# Tuning an antibody Fv against a Streptomyces serine protease

The surface that this antibody covered on a Streptomyces serine protease centered on a loop rich in hydrophobic and aromatic side chains. Beside it lay a short strand and a helix bearing charged residues. Every structure and outcome here was computed, and none was confirmed by experiment.

Target sequence: MTRFLVLAAALALTALTAPAQAAQSALPGNWLQISVTKGDDHSSDTRGALLLCNDIPQGHARAAEACEQLRAARGDIRAVPEREGFCTLVYAPVTASARGQWNGRPVQYEQTFGNKCEMAMRTGAVFALED

Starting Fv: VH: QVQLVQSGAEVKKTGSSVKVSCKASGYTFTDYWIHWVRQAPGQALEWMGHFFPKSDSTKYNDKFKGRVTLTVDRSMSTAYMELSSLRSEDTAMYYCKTHRNSFDYWGQGTMVTVSS VL: DIVMTQSPDSLAVSLGERATINCKSSQSLYDSDLGKNLLTWYQQKPGQPPKLLIYWASTRASGVPDRFSGSGSGTDFTLTISSLQAEDVAVYYCQNIISSPYTFGQGTKVEIK

A model of the two together, with the target as the first chain:
């Protein structure tokens, strides 16, 4: 059995070397494996990314903004302030999910929205996996 | 079949609050937006806000300046609209409705009469 | 807010004749992602809640008779009743669904001449 329970943290194995639970004064890990699934059942289209928020934000085109929003919310996606704005009244459901770690605390998130505009209003740039 | 059944008519004084209920049946309550629309006698329809029960996402018409509160009880498949600080111009028929593109059903309406 | 303006405010049409109702929005209702104009038409008979007729400007809702059709794009839209029937006496409303607040037009009353 290895010190690196890499699979639990290895959803983000890209970096990390990663402590592994070991050694543990514990470099804070600020990363989320995020996904957005369009659709409501069998015919879904899923996009994913590894959002890295230590040092240089990486993962998608709006990663810097996403990391700032997460930092202000202390890694809690539910605490990201809702934005004011306008959305169409088109039902095109999207499910946002995230799994990862923020300053040593595990993050787990899943929420379905009526469309991607409502997802963006509720979660800011965190799930901005456009294209 | 799909039904939205609203609570009964209300007579209220200015400055008070009203809470209208809307019980849904015949579809999966959490998969559809629920909207509130009002209509003053002889006037046009006015959108007040909506709620998406699956996410608790809520949006309001700023015209009401925080006087409207939308909530749901998922276990009872029931939506609620509360309008506070009532004024005489709030006298209207209040409708709940669902929306999912072509799926569009309305409650029977709740008449709210506000007098001094 | 998007202002929705209907014309005329009322019209009287003989049975079997064409009724035409116009709706103009202060901003485009075209959604390029869907390729549709996000405008809805409702019919409201006295003492009843509104009923959906047309969504996305031109798509007829289920159970709506073929005599009802919607057309137009961008900011200019039309509801046509090709052969007016007695049961079509109602007030008709357009609604923007491209952005909140999802505003309605002021309504057009249709009567039998």
């Amino acid at each position: 059995m290895t010190r690196f329970l890499v699979l639990a943290a290895a959803l983000a194995l890209t970096a990390l070397t990663a402590p592994a639970q070991a050694a543990q004064s514990a470099l804070p890990g600020n990363w989320l494996q995020i996904s957005v699934t369009k659709g409501d059942d069998h015919s879904s289209d899923t996009r994913g990314a590894l959002l890295l928020c230590n040092d240089i934000p990486q993962g998608h085109a709006r990663a810097a903004e996403a990391c700032e929003q997460l930092r202000a919310a202390r890694g809690d996606i539910r605490a990201v302030p809702e934005r004011e704005g306008f959305c169409t009244l088109v039902y095109a459901p999207v499910t946002a999910s995230a799994r990862g770690q923020w300053n040593g605390r595990p993050v787990q998130y899943e929420q379905t929205f009526g469309n991607k505009c409502e997802m963006a209003m509720r979660t800011g740039a965190v799930f901005a996996l456009e294209d | 079949q799909v039904q939205l059944v609203q609570s009964g008519a209300e007579v209220k004084k200015t400055g008070s609050s009203v809470k209208v209920s809307c019980k849904a049946s015949g579809y999966t309550f959490t998969d559809y937006w629920i909207h509130w629309v009002r209509q003053a006698p002889g006037q046009a329809l006015e959108w007040m806000g909506h709620f998406f029960p699956k996410s608790d996402s809520t949006k309001y018409n700023d015209k009401f300046k925080g006087r409207v509160t939308l909530t749901v009880d998922r276990s009872m498949s029931t939506a609620y609209m509360e309008l506070s600080s009532l004024r005489s111009e709030d006298t209207a028929m209040y409708y709940c409705k669902t929306h999912r593109n072509s799926f569009d059903y309305w409650g029977q309406g709740t008449m709210v009469t506000v007098s001094s | 807010d998007i202002v929705m303006t209907q014309s005329p405010d009322s019209l009287a049409v003989s049975l079997g004749e064409r009724a035409t109702i116009n709706c103009k929005s202060s901003q485009s209702l075209y959604d390029s992602d869907l390729g549709k104009n996000l405008l809805t038409w409702y019919q409201q008979k006295p003492g009843q809640p509104p009923k959906l007729l047309i969504y996305w400007a031109s798509t007829r809702a289920s159970g709506v008779p073929d005599r009802f059709s919607g057309s137009g794009s961008g900011t200019d839209f039309t509801l046509t009743i090709s052969s007016l029937q007695a049961e079509d006496v109602a007030v008709y409303y357009c609604q923007n669904i491209i952005s909140s607040p999802y505003t309605f037009g002021q309504g057009t009353k249709v009567e039998i001449k």

Binder residues carry H: or L: for the heavy or light chain, and target residues have no prefix. Numbering is sequential along each chain.

At the start, H:W33 lay across L89, V90 and Y91 and hydrogen-bonded to E118. CDR-L3 held the loop's backbone from C87 to L89, CDR-L1 rested against T88 and V90, and CDR-H2 covered Q111 to G114.

## Step 1: H:W33K, H:K54R, H:S57D and H:R100K

Together, H:W33K, H:K54R, H:S57D and H:R100K were predicted to weaken binding. The variant could not be placed reliably, so only the old contacts offered clues. A lysine probably could not replace the broad ring of H:W33, which spanned loop and helix. The other swaps, however, altered residues bonded to Q111, R122 and D40, so none could be blamed alone. The starting design remained the current lead.

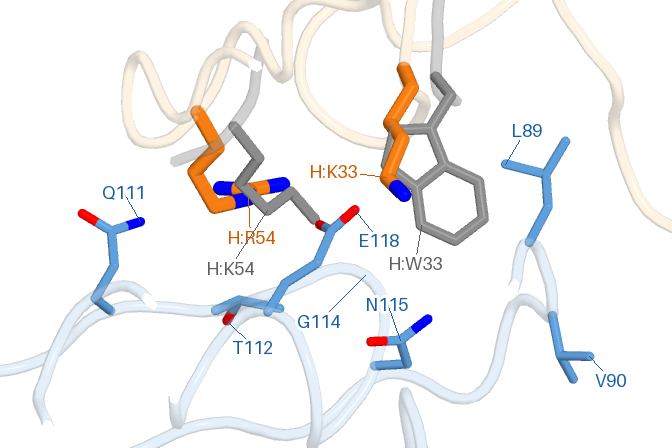
H:W33K and H:K54R laid onto the earlier pose near L89, V90, Q111 and E118, with old side chains gray, new ones orange and target residues blue. In every panel, a dashed line is a polar contact in that particular model; the description keeps to bonds found in a majority of the models.

## Step 2: L:L34Y

L:L34Y brought a large predicted gain and was carried forward. In CDR-L1, the leucine had touched only V90, whereas the tyrosine also reached A92. Next door, L:D33 formed a salt bridge with K116, while H:R100 lost its bridge to D40. The ring's wider coverage of the loop may have helped in this background, though the contacts did not establish why the gain was so large.

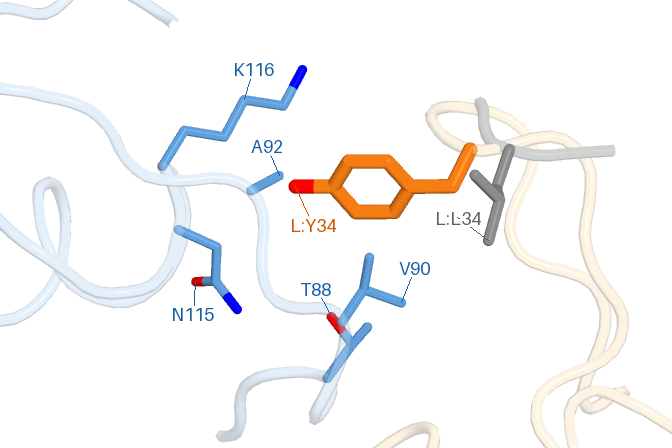
L:L34Y beside V90, A92 and K116.

## Step 3: L:I98N

With L:I98N, predicted binding was essentially unchanged, and the current lead kept isoleucine. Both residues bonded from their CDR-L3 backbone to the backbone of T88, an interaction that presumably depended little on the side chain.

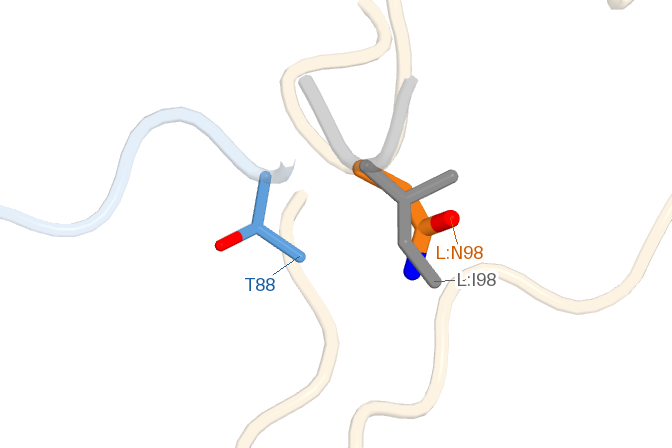
L:I98N next to T88.

## Step 4: H:F52I, L:D31P, L:Y34W and L:I98R

The combination of H:F52I, L:D31P, L:Y34W and L:I98R was predicted to destabilize the complex severely and was dropped. No dependable pose emerged. Previously, H:F52 had lain against Y91, F113 and G114, L:Y34 had covered V90 and A92, and L:D31 and L:I98 had sat by T88. Proline and a bulkier ring might have distorted CDR-L1, but the swaps' effects could not be separated.

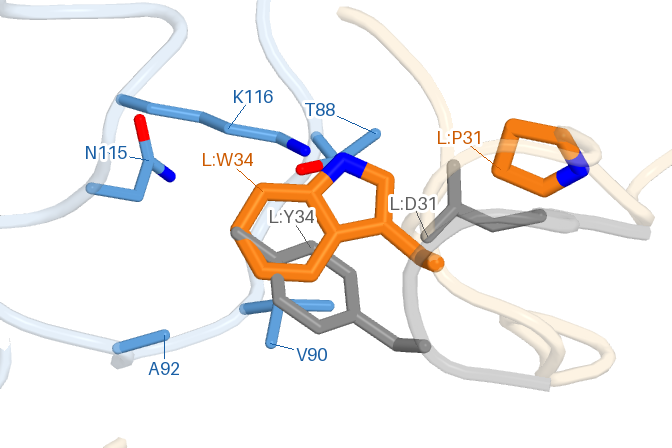
L:Y34W and L:D31P with T88, V90, A92 and K116.

## Step 5: H:N101D

The H:N101D variant was predicted to bind better and became the current lead. In the preceding lead, this CDR-H3 asparagine had rested on Y91 and bonded to its backbone. The aspartate, similar in shape but negatively charged, made no persistent target contact, and H:H99 also let go of L89. These losses did not explain the improvement.

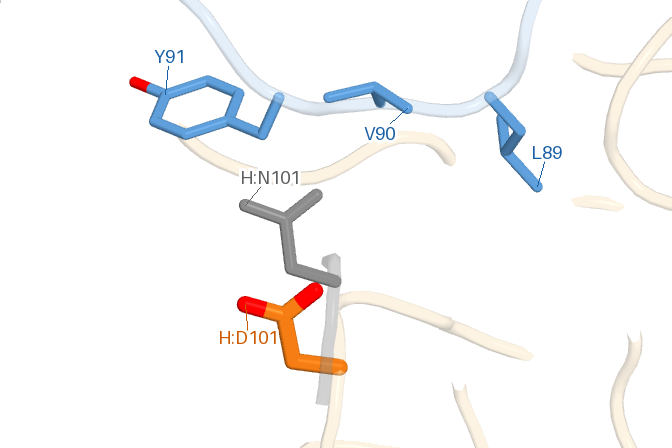
H:N101D near L89, V90 and Y91.

## Step 6: L:I97L

L:I97L was predicted to strengthen binding and was kept. Both isomers sat against L89 and made a main-chain hydrogen bond with it. The differences appeared nearby, where L:D31 gained a hydrogen bond to T88 and L:I98 closed against the same residue. Moving the side chain's branch away from the backbone may have let CDR-L3 settle more comfortably along the loop.

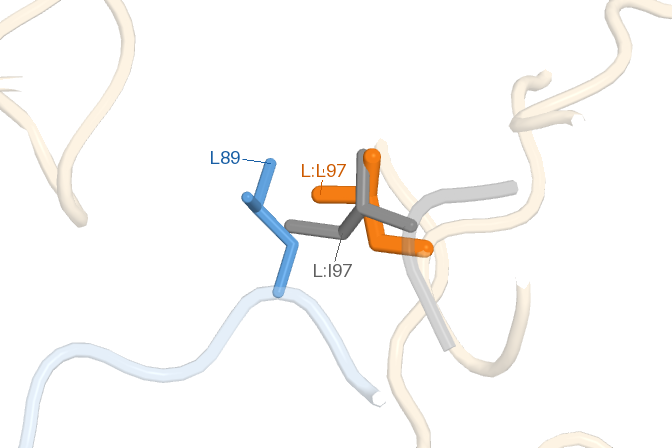
L:I97L against L89.

## Step 7: H:S55Q

H:S55Q gave a predicted loss, so serine stayed. The glutamine retained the contact with F113 and the backbone bond to R122, gave up Q111, and reached E118 and the backbone of G114. Meanwhile, H:S57 lost its hydrogen bond to R122 and H:K59 its bond to G85. The longer side chain may have made its new contacts at the expense of the overall fit of CDR-H2.

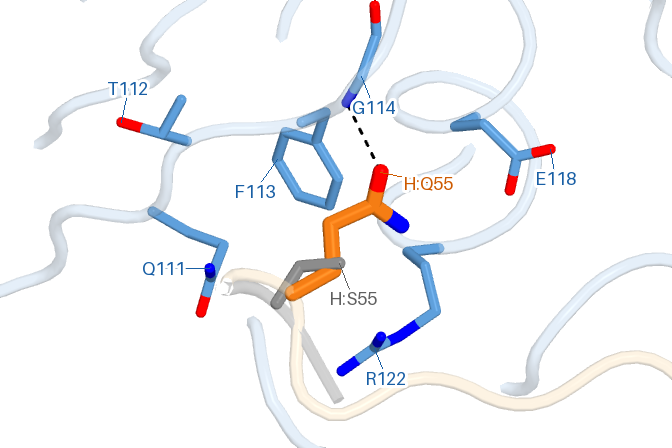
H:S55Q among Q111, F113, G114, E118 and R122.

## Step 8: H:D31W, L:D33S, L:L38Y and L:S100K

A variant carrying H:D31W, L:D33S, L:L38Y and L:S100K was predicted to bind far worse and was set aside. Its position on the target was uncertain. In the current lead, L:L38 fitted against T88 and V90, L:D33 paired with K116, and H:D31 and L:S100 grazed the loop. Crowding by the enlarged side chains was a plausible cause, though no single swap was isolated.

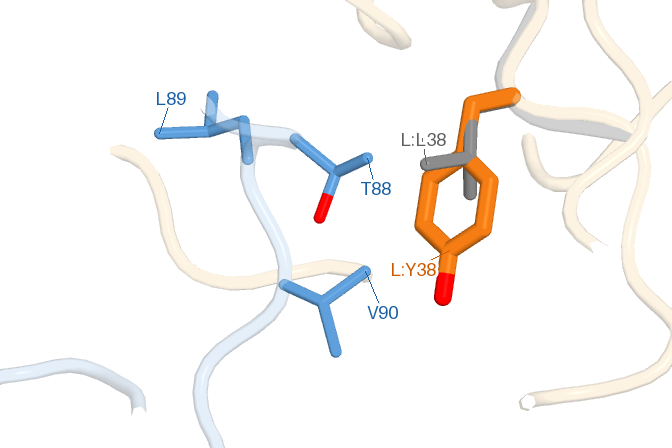
L:L38Y laid onto the earlier pose beside T88, L89 and V90.

## Step 9: H:K54N

H:K54N made little difference to predicted binding and was not adopted. The asparagine still leaned on T112 but lacked the backbone bond to Q111. The links from H:S57 to R122 and from L:D33 to K116 also disappeared, suggesting that these polar contacts contributed little on balance.

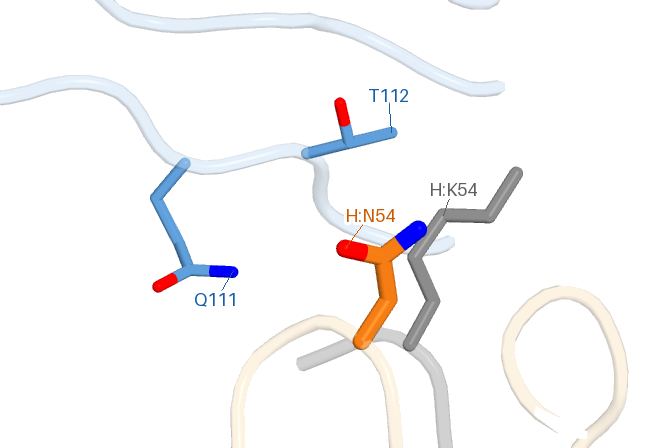
H:K54N alongside Q111 and T112.

## Step 10: H:H35L, H:F52Y, H:R100G and L:L38V

Swapped as a group, H:H35L, H:F52Y, H:R100G and L:L38V were predicted to stabilize the complex, and all four passed into the current lead. H:L35 offered L89 a nonpolar partner in place of histidine. H:Y52 stayed on F113 and G114 but left Y91, H:G100 only brushed Y91 where arginine had pressed on it, and L:V38 kept V90 while releasing T88.

Around them, H:Y32 and the backbone of H:D31 engaged Y91, and H:H50 met L89. The T88 contacts gained in step 6 were lost, as was the bond from H:S57 to R122. Less bulk may have let the heavy chain close around L89 and Y91, but the credit belonged to the whole set.

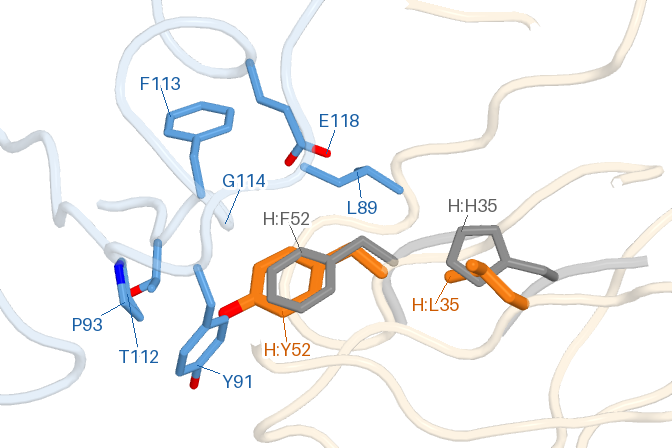
H:F52Y and H:H35L with L89, Y91, F113 and G114.

## Step 11: L:Y34T

Predicted binding held about level with L:Y34T, and tyrosine was retained. Threonine lost A92 and only skimmed V90, and L:D33 parted from K116, while L:D31 and L:I98 moved against T88. This qualified the lesson of step 2. Either the T88 contacts compensated, or the ring mattered less in the remodelled interface.

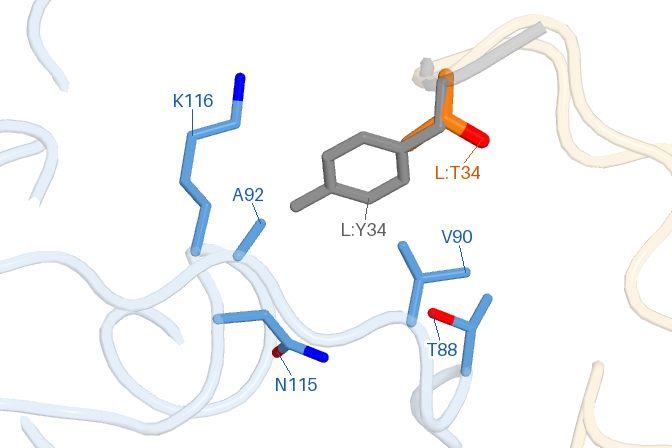
L:Y34T near T88, V90, A92 and K116.

## Step 12: L:D33F

L:D33F produced neither a clear predicted gain nor a loss, leaving the current lead in place. Phenylalanine lay against K116 as aspartate had, but could not form the salt bridge. Exposed ion pairs compete with water, which may be why this one was expendable.

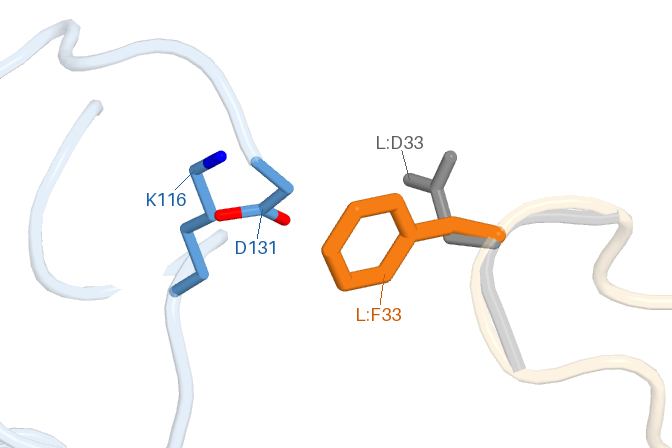
L:D33F with K116 and D131.

## Step 13: L:S99L

The L:S99L variant was predicted to bind about as well as the current lead and was not taken forward. Serine and leucine both touched F86. The larger hydrophobic side chain found no additional partner at this end of the loop.

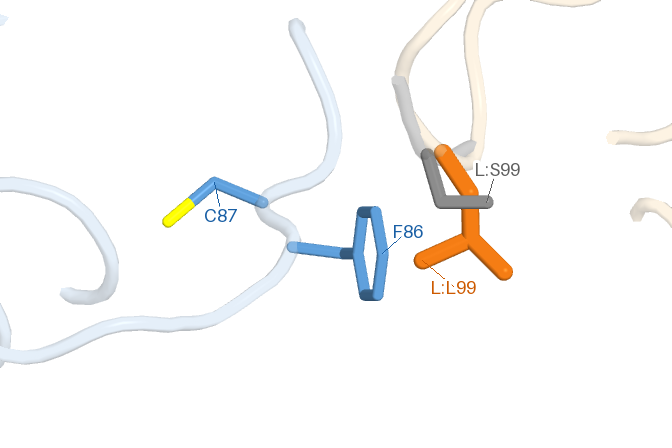
L:S99L beside F86 and C87.

## Step 14: H:G100F

H:G100F was predicted to weaken binding sharply, so glycine stayed. The new ring settled on Y91, as did H:Y52, and L:D31 regained T88. However, H:D101, which had been touching Y91 in the current lead, lost that contact, and the bridge from L:D33 to K116 broke. Since earlier leads had accommodated a flexible arginine here, the trouble may have been a rigid ring forcing a poorer arrangement around Y91.

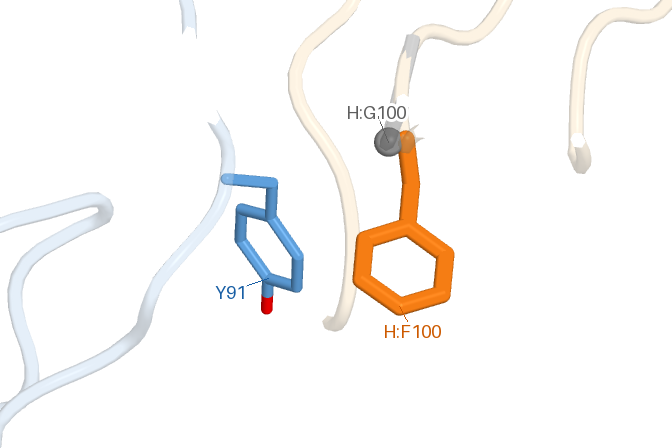
H:G100F next to Y91.

## Step 15: L:D33A

L:D33A left predicted binding much as it was, and the current lead stood. Alanine gave up both the salt bridge and the packing with K116 and found no lasting replacement. Taken with step 12, this suggested that the position needed neither charge nor bulk.

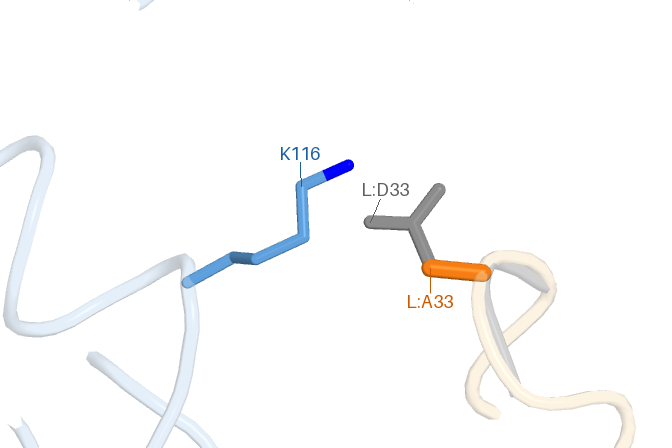
L:D33A near K116.

## Step 16: H:L35V, H:Y52I, H:D101N and L:S99N

The predicted effect of H:L35V, H:Y52I, H:D101N and L:S99N was roughly neutral, and they were not kept. H:V35 fell short of L89, H:I52 kept G114 but lost F113, H:N101 held Y91 but not V90, and L:N99 scarcely reached F86. Elsewhere, H:S55 took over the hydrogen bond to E118 from H:W33, H:K59 met F86, and L:Y34 met K116. These new contacts may have offset the losses, or opposing swaps may have cancelled.

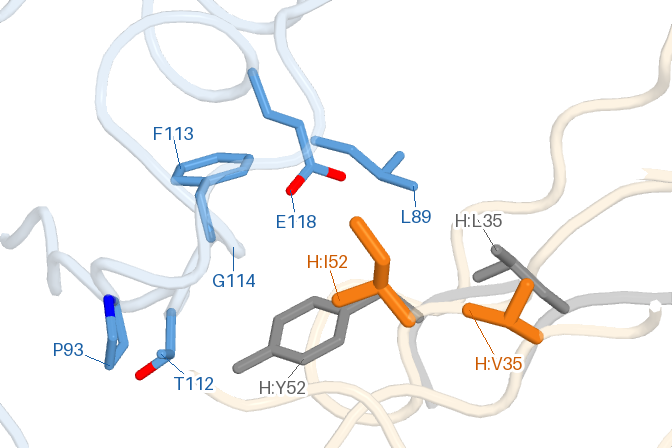
H:Y52I and H:L35V with L89, F113, G114 and E118.

## The best design

The lead from step 10 was the best overall and was predicted to bind far better than the start, with a confidently modelled interface. It carried H:H35L, H:F52Y, H:R100G, H:N101D, L:L34Y, L:L38V and L:I97L.

Final Fv: VH: QVQLVQSGAEVKKTGSSVKVSCKASGYTFTDYWILWVRQAPGQALEWMGHFYPKSDSTKYNDKFKGRVTLTVDRSMSTAYMELSSLRSEDTAMYYCKTHGDSFDYWGQGTMVTVSS VL: DIVMTQSPDSLAVSLGERATINCKSSQSLYDSDYGKNVLTWYQQKPGQPPKLLIYWASTRASGVPDRFSGSGSGTDFTLTISSLQAEDVAVYYCQNLISSPYTFGQGTKVEIK

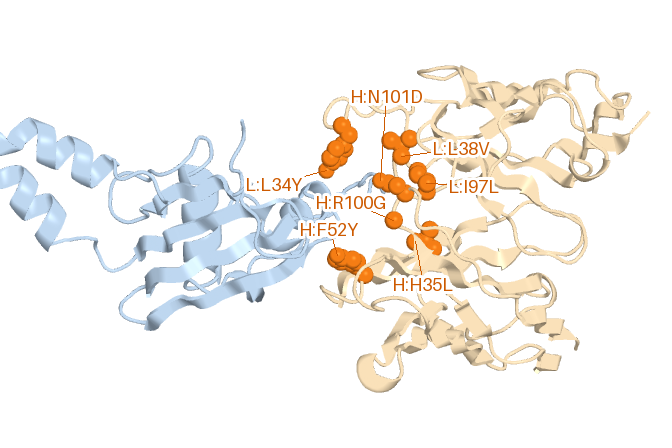
The whole final complex, with the target pale blue, the binder pale orange and side chains that differ from the start as orange spheres.

## What this target wants from a binder

The predictions favored a close, largely nonpolar fit around L89, V90 and Y91. Tryptophan at H:33 spanned loop and helix, leucines at H:35 and L:97 met L89, valine at L:38 covered V90, and an aromatic at H:52 lay over F113 and G114. CDR-L3 added hydrogen bonds to the loop's backbone through L:L97, L:I98 and L:Y102.

Only tyrosine at L:34, aspartate at H:101 and leucine at L:97 earned predicted gains on their own, and threonine later did about as well at L:34. Positions L:33, L:98, L:99 and H:54 tolerated the single swaps tried, and the salt bridge to K116 appeared optional.

The predictions also favored keeping H:55 and H:100 small, as serine and glycine. They disfavored glutamine at H:55 and especially phenylalanine at H:100, even though both made new contacts. Combinations that replaced H:W33 or put bulkier rings into CDR-L1 fared poorly too, although those swaps were never tested alone.